Let us start with a glutamate. It sat on a strand of our target, a DUF2283 domain-containing protein from Methanosarcinaceae, and our starting nanobody held it from two loops at once, by a hydrogen bond from CDR1 and a salt bridge from CDR3.

Here is the target: MVQKVISRKGDTSDYDMENDSFFAYSSKMKYKSSIDINGIILDVAEDNSIMGVEILDVSNRLGVSKFDMKNYKSLEMTVDISENVIEVEITFGILKRNRPIPHVVAATALNSMHLPEGSGSLAVVA

And here is the starting nanobody: QLQLVESGGGLVQPGGSLRLSCEASGFTSKRPNIYWYRQAPGKQRELVAFILALGKTDYADSVKGRFTISRDNAKNTVYLQMNSLRPEDTAIYYCAKYGALLGEQVVYWGKGTPVTVSS

Folding the sequences together gives this model.
């Protein structure tokens, strides 16, 4: 079975230090709905592609300080939807001297809304 | 079942080459993000290289220019091509995939493949 992968460049992102929340999205997409996957909120466009993400408690989930989060440089999110499961994985690029260190957030939820199977991604360069 | 299987390790002389493989199976993702780590005796496990679903790659400074990571999606396999090997590259090499289970972030590890660089 061949799964279609839909990738998208995001054009907007920000870290809210007071609330420890992060968001990124593609501003050209028309919003349809959101899906909460254990504190990772996926924004779904009308064409069923992933247009954005919001991550609550992001510094704690990544195991970094809030100050480190202000230095993020990039992220790549992948979403994989099967019959029963939705999986999300986000890799943040956070500037660290002399060493690339991956900072990863992952979450899984049941596909209880029966979303179509497939894969999507969102990439942002800050 | 969720599984990562490394292969391709062995004994090689300094200056030689090896290609490691990491075959992933059972994951929901068809293009899993794969991280190569290594652990030498008495040392902490360290990141060597990674490849993300969209093809982004990165490398530890100690291996840049000598190691190349690549993916063959048809075989669900990620490769680590290791050239110009040095005795300091001697370690057990592991591939890893990040995920989540029951609200907790987890890391799936392979069993490792040993690499020895020696005369």
């Amino acid at each position: 079975m061949v799964q279609k992968v839909i990738s998208r460049k995001g054009d907007t992102s920000d870290y809210d230090m007071e609330n420890d929340s992060f968001f990124a999205y593609s501003s050209k997409m028309k919003y349809k709905s959101s899906i909460d996957i254990n504190g990772i909120i996926l924004d779904v466009a009308e064409d069923n592609s992933i247009m954005g993400v919001e991550i609550l408690d992001v510094s704690n989930r990544l195991g970094v300080s809030k100050f480190d989060m202000k230095n993020y440089k990039s992220l790549e999110m992948t979403v994989d939807i099967s019959e029963n499961v939705i999986e999300v994985e986000i890799t943040f690029g956070i500037l660290k001297r002399n060493r690339p260190i991956p900072h990863v957030v992952a979450a899984t939820a049941l596909n209880s809304m029966h979303l179509p199977e497939g894969s999507g991604s969102l990439a942002v360069v800050a | 079942q969720l599984q990562l299987v490394e292969s391709g390790g062995g004994l090689v002389q300094p200056g030689g080459s090896l290609r490691l493989s990491c075959e992933a199976s059972g994951f929901t993702s068809k293009r899993p993000n794969i991280y190569w780590y290594r652990q030498a005796p008495g040392k902490q496990r360290e990141l060597v290289a990674f490849i993300l679903a969209l093809g982004k790659t990165d490398y530890a400074d100690s291996v840049k220019g000598r190691f190349t990571i690549s993916r063959d999606n048809a075989k669900n396999t990620v490769y680590l091509q290791m050239n110009s090997l040095r005795p300091e590259d001697t370690a057990i090499y592991y591939c890893a995939k990040y995920g989540a289970l029951l609200g907790e972030q987890v890391v799936y590890w392979g069993k490792g493949t040993p690499v020895t660089v020696s005369s």

That glutamate was the target's Glu89, and its partners were the binder's Asn33 and Lys97, numbered straight along each chain with no antibody scheme. Every structure and binding effect I describe was computed, and none was measured in a laboratory. Each mutant made one swap in the best binder so far, which I will call the working design.

## Tyr98Met

We begin in CDR3, where the binder's Tyr98 rested against the target's Val104. Predicted binding under Tyr98Met was severely impaired. The mutant could not be placed on the target with confidence, so we kept the tyrosine. Methionine is hydrophobic too, but a flexible chain may be a poor substitute for a broad, rigid ring.

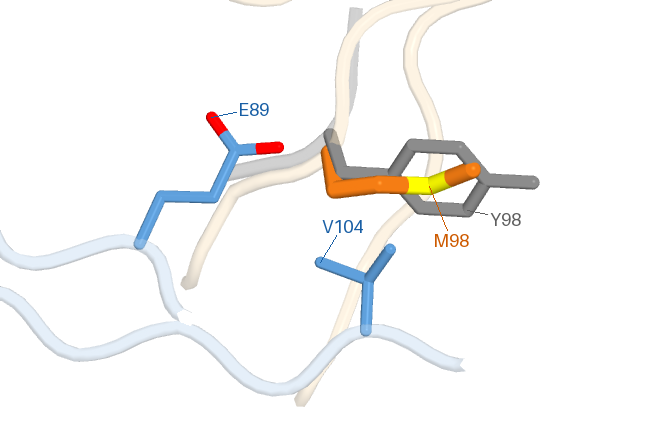
Tyr98Met, with the old side chain in gray, the new one in orange, and the target's Glu89 and Val104 in blue. Here and below, any dashes link polar atoms that lie close in one sampled model; some don't hold up in repeat predictions, and the text doesn't count them.

## Tyr98Glu

The same tyrosine, lying on the target's Val104, next became glutamate. The computed effect on binding, judged against the working design, was a large reduction. Again no reliable complex emerged, and Tyr98 stayed. A negative charge near the target's Glu89 could be unwelcome, but what both swaps shared was the loss of the ring.

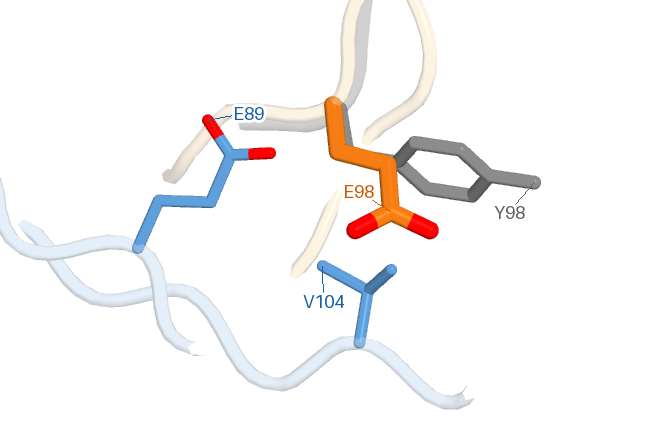
Tyr98Glu laid onto the earlier design's pose, beside the target's Glu89 and Val104.

## Leu54Tyr

Over in CDR2, Leu54 packed against the target's Glu76 and Ser121, with a backbone hydrogen bond to Glu76. Modelled binding after Leu54Tyr was far weaker, and the swap was dropped. With no trustworthy pose to inspect, I can only suggest that tyrosine was too bulky for the space.

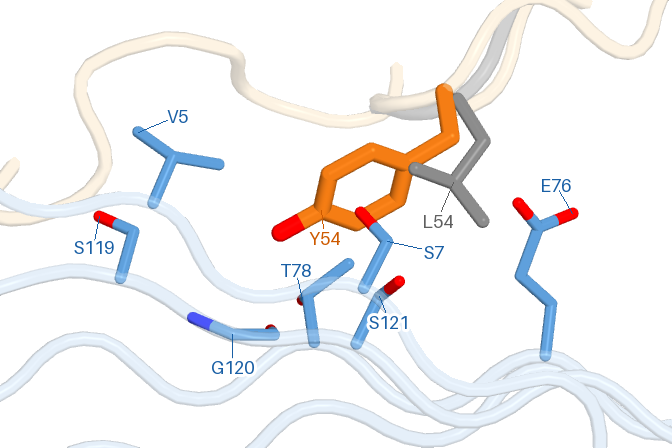
Leu54Tyr among target residues including Val5, Ser7, Glu76 and Ser121.

## Tyr35Trp

The binder's Tyr35, in CDR1, hydrogen-bonded to the target's Thr91 and lay against Pro102 and Val104. Carrying Tyr35Trp, the nanobody was predicted to bind far better, and it became the working design.

Notice that the hydrogen bond disappeared. Tryptophan instead packed against all three target residues, and its larger ring probably covered this mostly nonpolar patch more fully. Elsewhere, the binder's Phe50 met Pro102, and its Asp61 formed a salt bridge with the target's Arg99, although the binder's Lys64 also brought a like charge near that arginine.

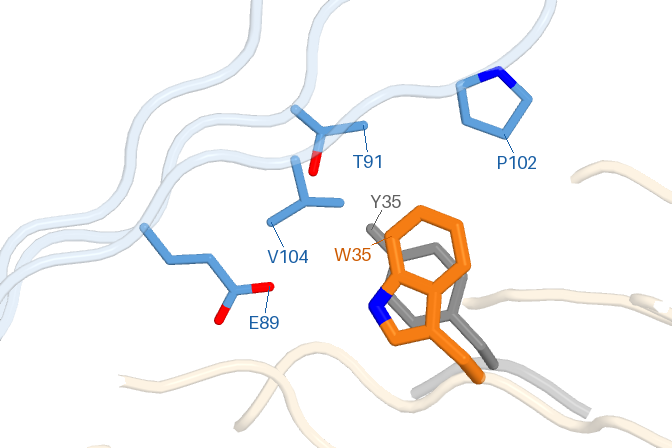
Tyr35Trp with the target's Glu89, Thr91, Pro102 and Val104.

## Leu102Gly

The binder's Leu102, in CDR3, made no lasting contact with the target. For Leu102Gly, the computed verdict was strongly detrimental. No dependable pose was found, and leucine remained. The contacts do not explain this result, though glycine frees the backbone and may have loosened the loop.

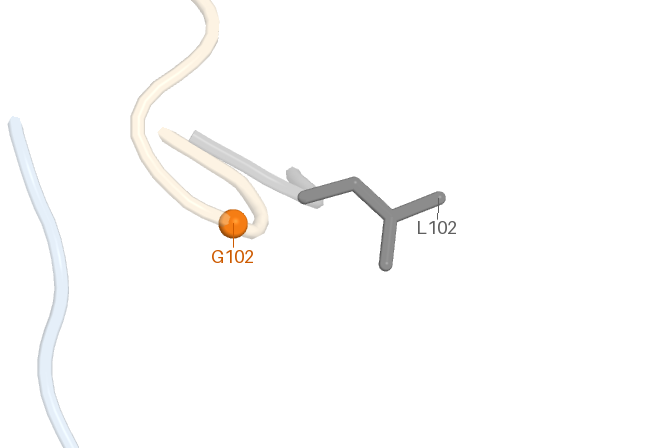
Leu102Gly laid onto the earlier design's pose, with no target residue near enough to draw.

## Ser29Arg

Back in CDR1, Ser29 sat against the target's Asp80 and hydrogen-bonded to it. Binding under Ser29Arg was predicted to be greatly impaired, so serine stayed. You might expect arginine to suit an aspartate, but the mutant had no convincing placement. Perhaps the long side chain did not fit where serine had approached so closely.

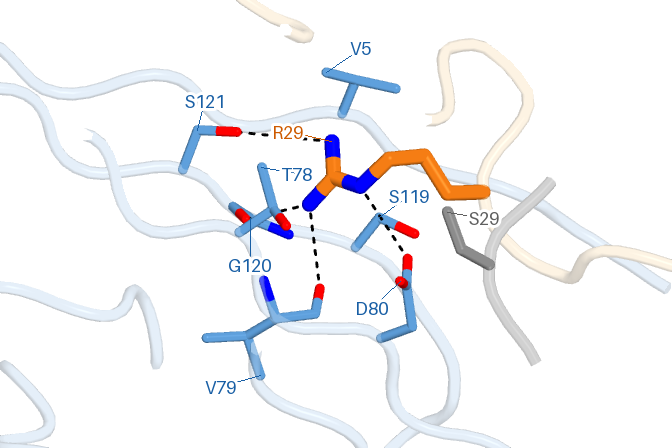
Ser29Arg with target residues including Val5, Thr78, Asp80 and Ser121.

## Gln105Val

The binder's Gln105, in CDR3, hydrogen-bonded to the target backbone at Val104 and Ala106 and leaned on Val105 between them. The modelled effect of Gln105Val was a reduction in binding, and the working design stood.

Valine only grazed the target's Ala106, although the binder's Ala100 gained packing there. The short, branched side chain apparently gave up the hydrogen bonds without reaching far enough to offer much in return.

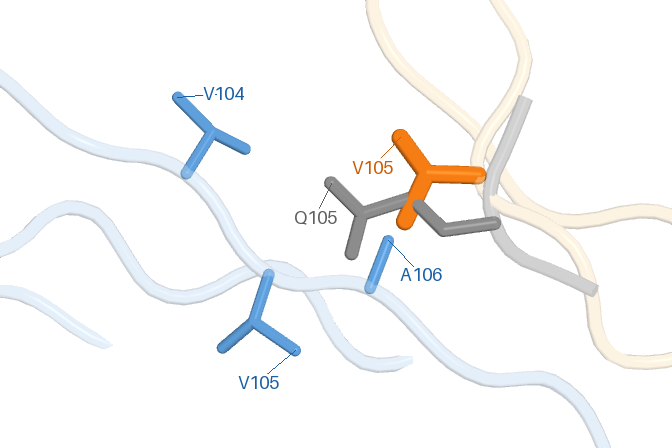
Gln105Val beside the target's Val104, Val105 and Ala106.

## Trp35Asp

Now we return to the binder's Trp35, which covered the target's Thr91, Pro102 and Val104. Predicted binding after Trp35Asp was much weaker. There was no confident model of the complex, and we retained tryptophan. Aspartate is small and costly to strip of water, which likely made it a poor match for that patch.

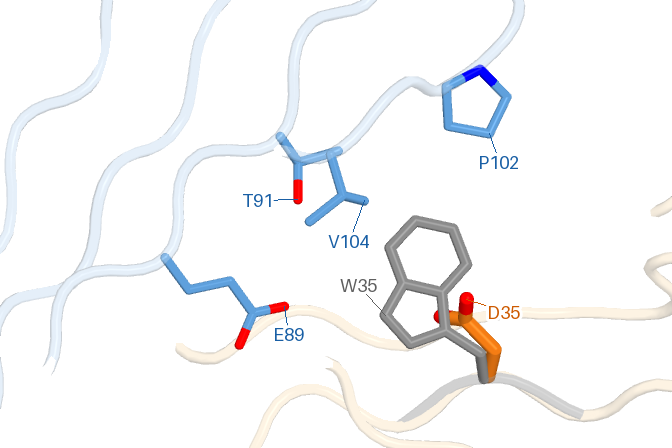
Trp35Asp laid onto the earlier design's pose, with the target's Glu89, Thr91, Pro102 and Val104.

## Leu54Val

In CDR2, Leu54 still lay against the target's Glu76 and Ser121. Carrying Leu54Val, the binder was expected to bind worse than the working design, so leucine was kept.

Valine merely brushed those residues and the target's Val5 and Ser7, and the backbone hydrogen bond was gone. The binder's Lys56 left the target's Ser74 for a salt bridge with Glu76, and its Tyr98 gained packing on the target's Glu89, evidently without making up the difference. With both a larger and a smaller residue faring worse, leucine seemed a good fit in size and shape.

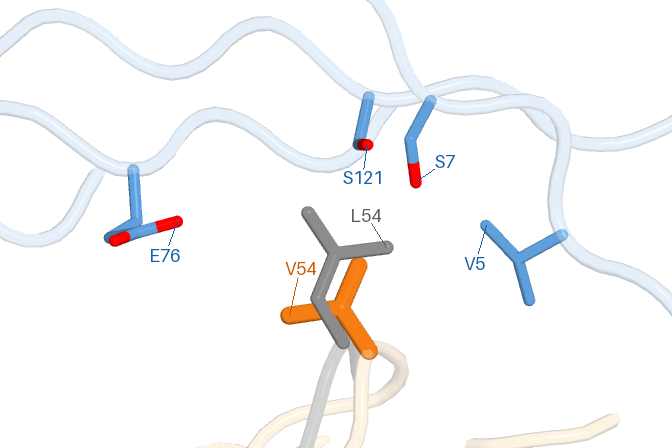
Leu54Val with the target's Val5, Ser7, Glu76 and Ser121.

## Gln105Leu

The binder's Gln105, with its hydrogen bonds to the target backbone at Val104 and Ala106, next became leucine. The predicted verdict was beneficial, and Gln105Leu joined Tyr35Trp in the working design.

Leucine settled against the target's Val104 and Val105, while the binder's Ala100 gained packing on Ala106. That Ala100 contact had also appeared with valine, so it hardly explains the gain. More likely, leucine's extra reach bought enough hydrophobic contact to outweigh the lost hydrogen bonds.

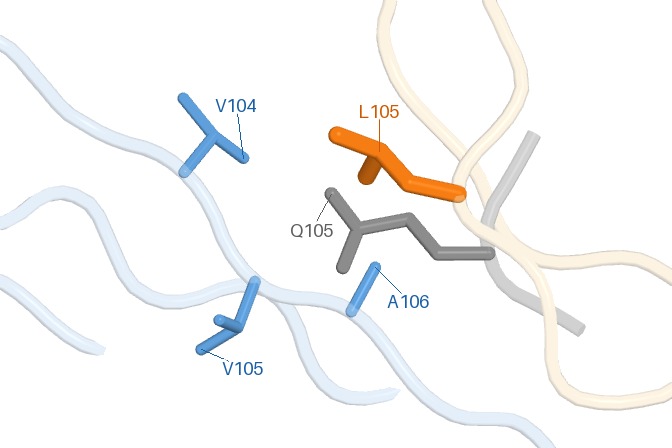
Gln105Leu beside the target's Val104, Val105 and Ala106.

## Ser29Arg on Tyr35Trp + Gln105Leu

In this updated binder, Ser29 still hydrogen-bonded to the target's Asp80. Computed binding under Ser29Arg was once more severely impaired, and the swap was set aside.

This time we had contacts to examine. Arginine did pack against Asp80 and form a salt bridge, but the binder's neighbouring Thr28 lost its packing on the target's Asp80 and Glu87. I would infer that making room for arginine disturbed a close fit worth more than the new charge pair.

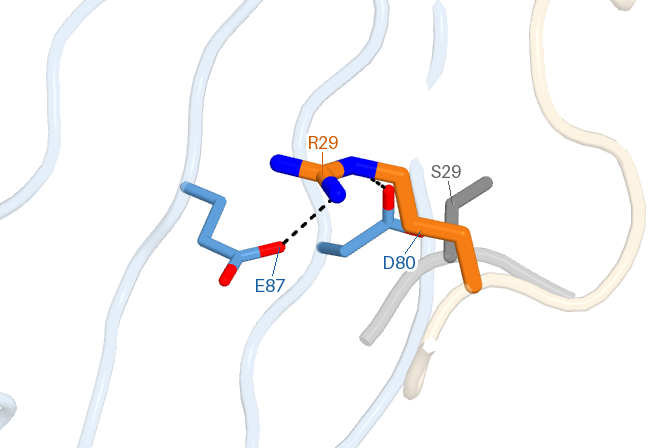
Ser29Arg with the target's Asp80 and Glu87.

## Thr28Ser

That brings us to Thr28 itself, which in CDR1 touched the target's Asp80 and Glu87 and hydrogen-bonded to the latter. The effect of Thr28Ser on predicted binding was a large reduction, so threonine stayed. Serine kept the hydrogen bond but lost the packing. These residues differ by one methyl group, which suggests that the methyl mattered to the fit.

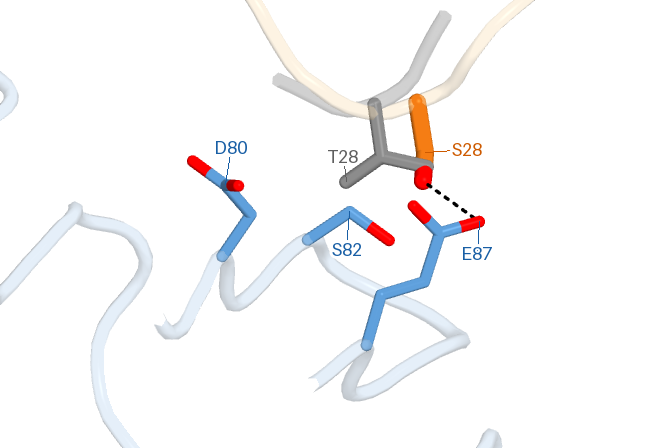
Thr28Ser with the target's Asp80, Ser82 and Glu87.

## Ser29Pro

Next door, the binder's Ser29, the hydrogen-bond partner of the target's Asp80, became proline. Modelled binding after this swap was far weaker. No reliable pose emerged, and we kept serine. Proline has neither a hydroxyl nor a backbone amide hydrogen to donate, and its ring may also have bent CDR1 out of shape.

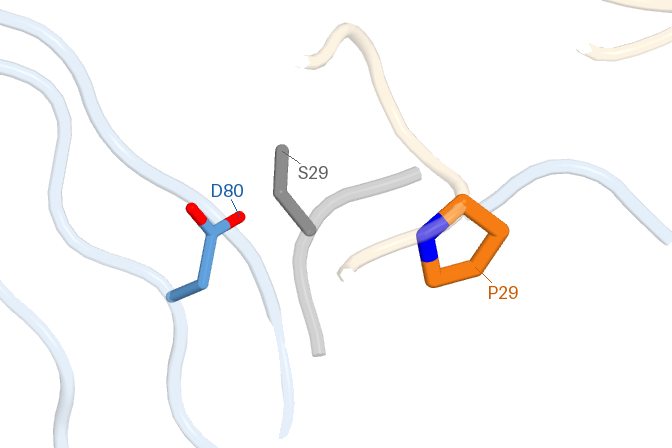
Ser29Pro laid onto the earlier design's pose, beside the target's Asp80.

## Arg31Lys

Further along CDR1, Arg31 made only glancing contact with the target's Val5. Carrying Arg31Lys, the binder was predicted to bind about as well as the working design, which was left unchanged. Lysine found no steady partner. Presumably there was little contact to lose, and the positive charge was conserved.

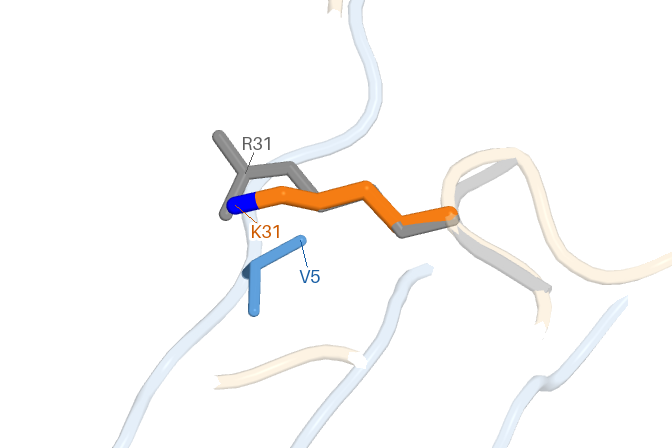
Arg31Lys near the target's Val5.

## Lys56Ser

In CDR2, Lys56 hydrogen-bonded to the target's Ser74. For Lys56Ser, the computed verdict was beneficial, and the swap was carried forward. Serine hydrogen-bonded to the target's Glu76 instead. A short side chain gives up less freedom than lysine when held in place, which may be why the exchange helped.

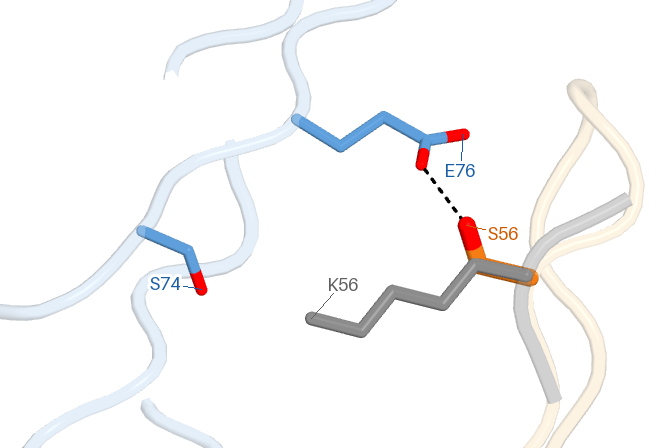
Lys56Ser with the target's Ser74 and Glu76.

## What this target wants

The best design overall carried Tyr35Trp + Lys56Ser + Gln105Leu. Its interface was modelled with confidence, and it was predicted to bind far better than the starting nanobody.

Here is its sequence: QLQLVESGGGLVQPGGSLRLSCEASGFTSKRPNIWWYRQAPGKQRELVAFILALGSTDYADSVKGRFTISRDNAKNTVYLQMNSLRPEDTAIYYCAKYGALLGELVVYWGKGTPVTVSS

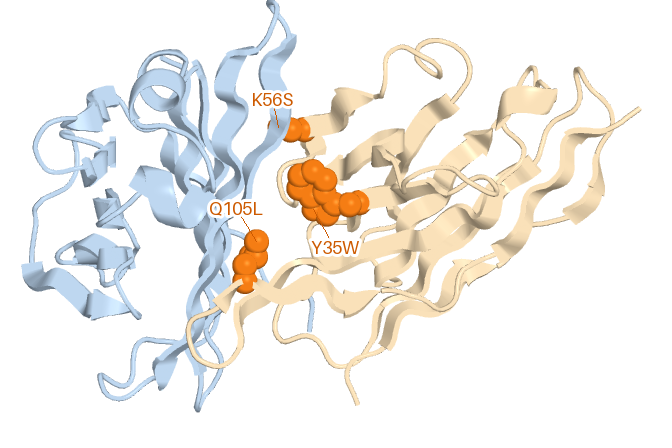
The whole final complex, with the target in pale blue, the binder in pale orange, and the side chains that differ from the start as orange spheres.

So what should you take away? Over the target's Thr91, Pro102, Val104 and Val105, the predictions favored hydrophobic side chains with enough breadth or reach: tryptophan at binder position 35, tyrosine at 98 and leucine at 105. Facing the target's acidic Glu87, Asp80 and Glu76, they favored small hydroxyl-bearing residues, the binder's Thr28, Ser29 and Ser56, with its Leu54 fitted alongside Glu76. The binder's Asn33 and Lys97 still held our opening glutamate, and its Asp58 and Asp61 paired with the target's Arg99, though no swap tested those positions.

On the binder, the predictions argued against arginine or proline at 29, aspartate at 35, losing the ring at 98, resizing Leu54, trimming Thr28, and valine at 105. They also disfavored glycine at 102, even though the leucine there had no steady contact with the target.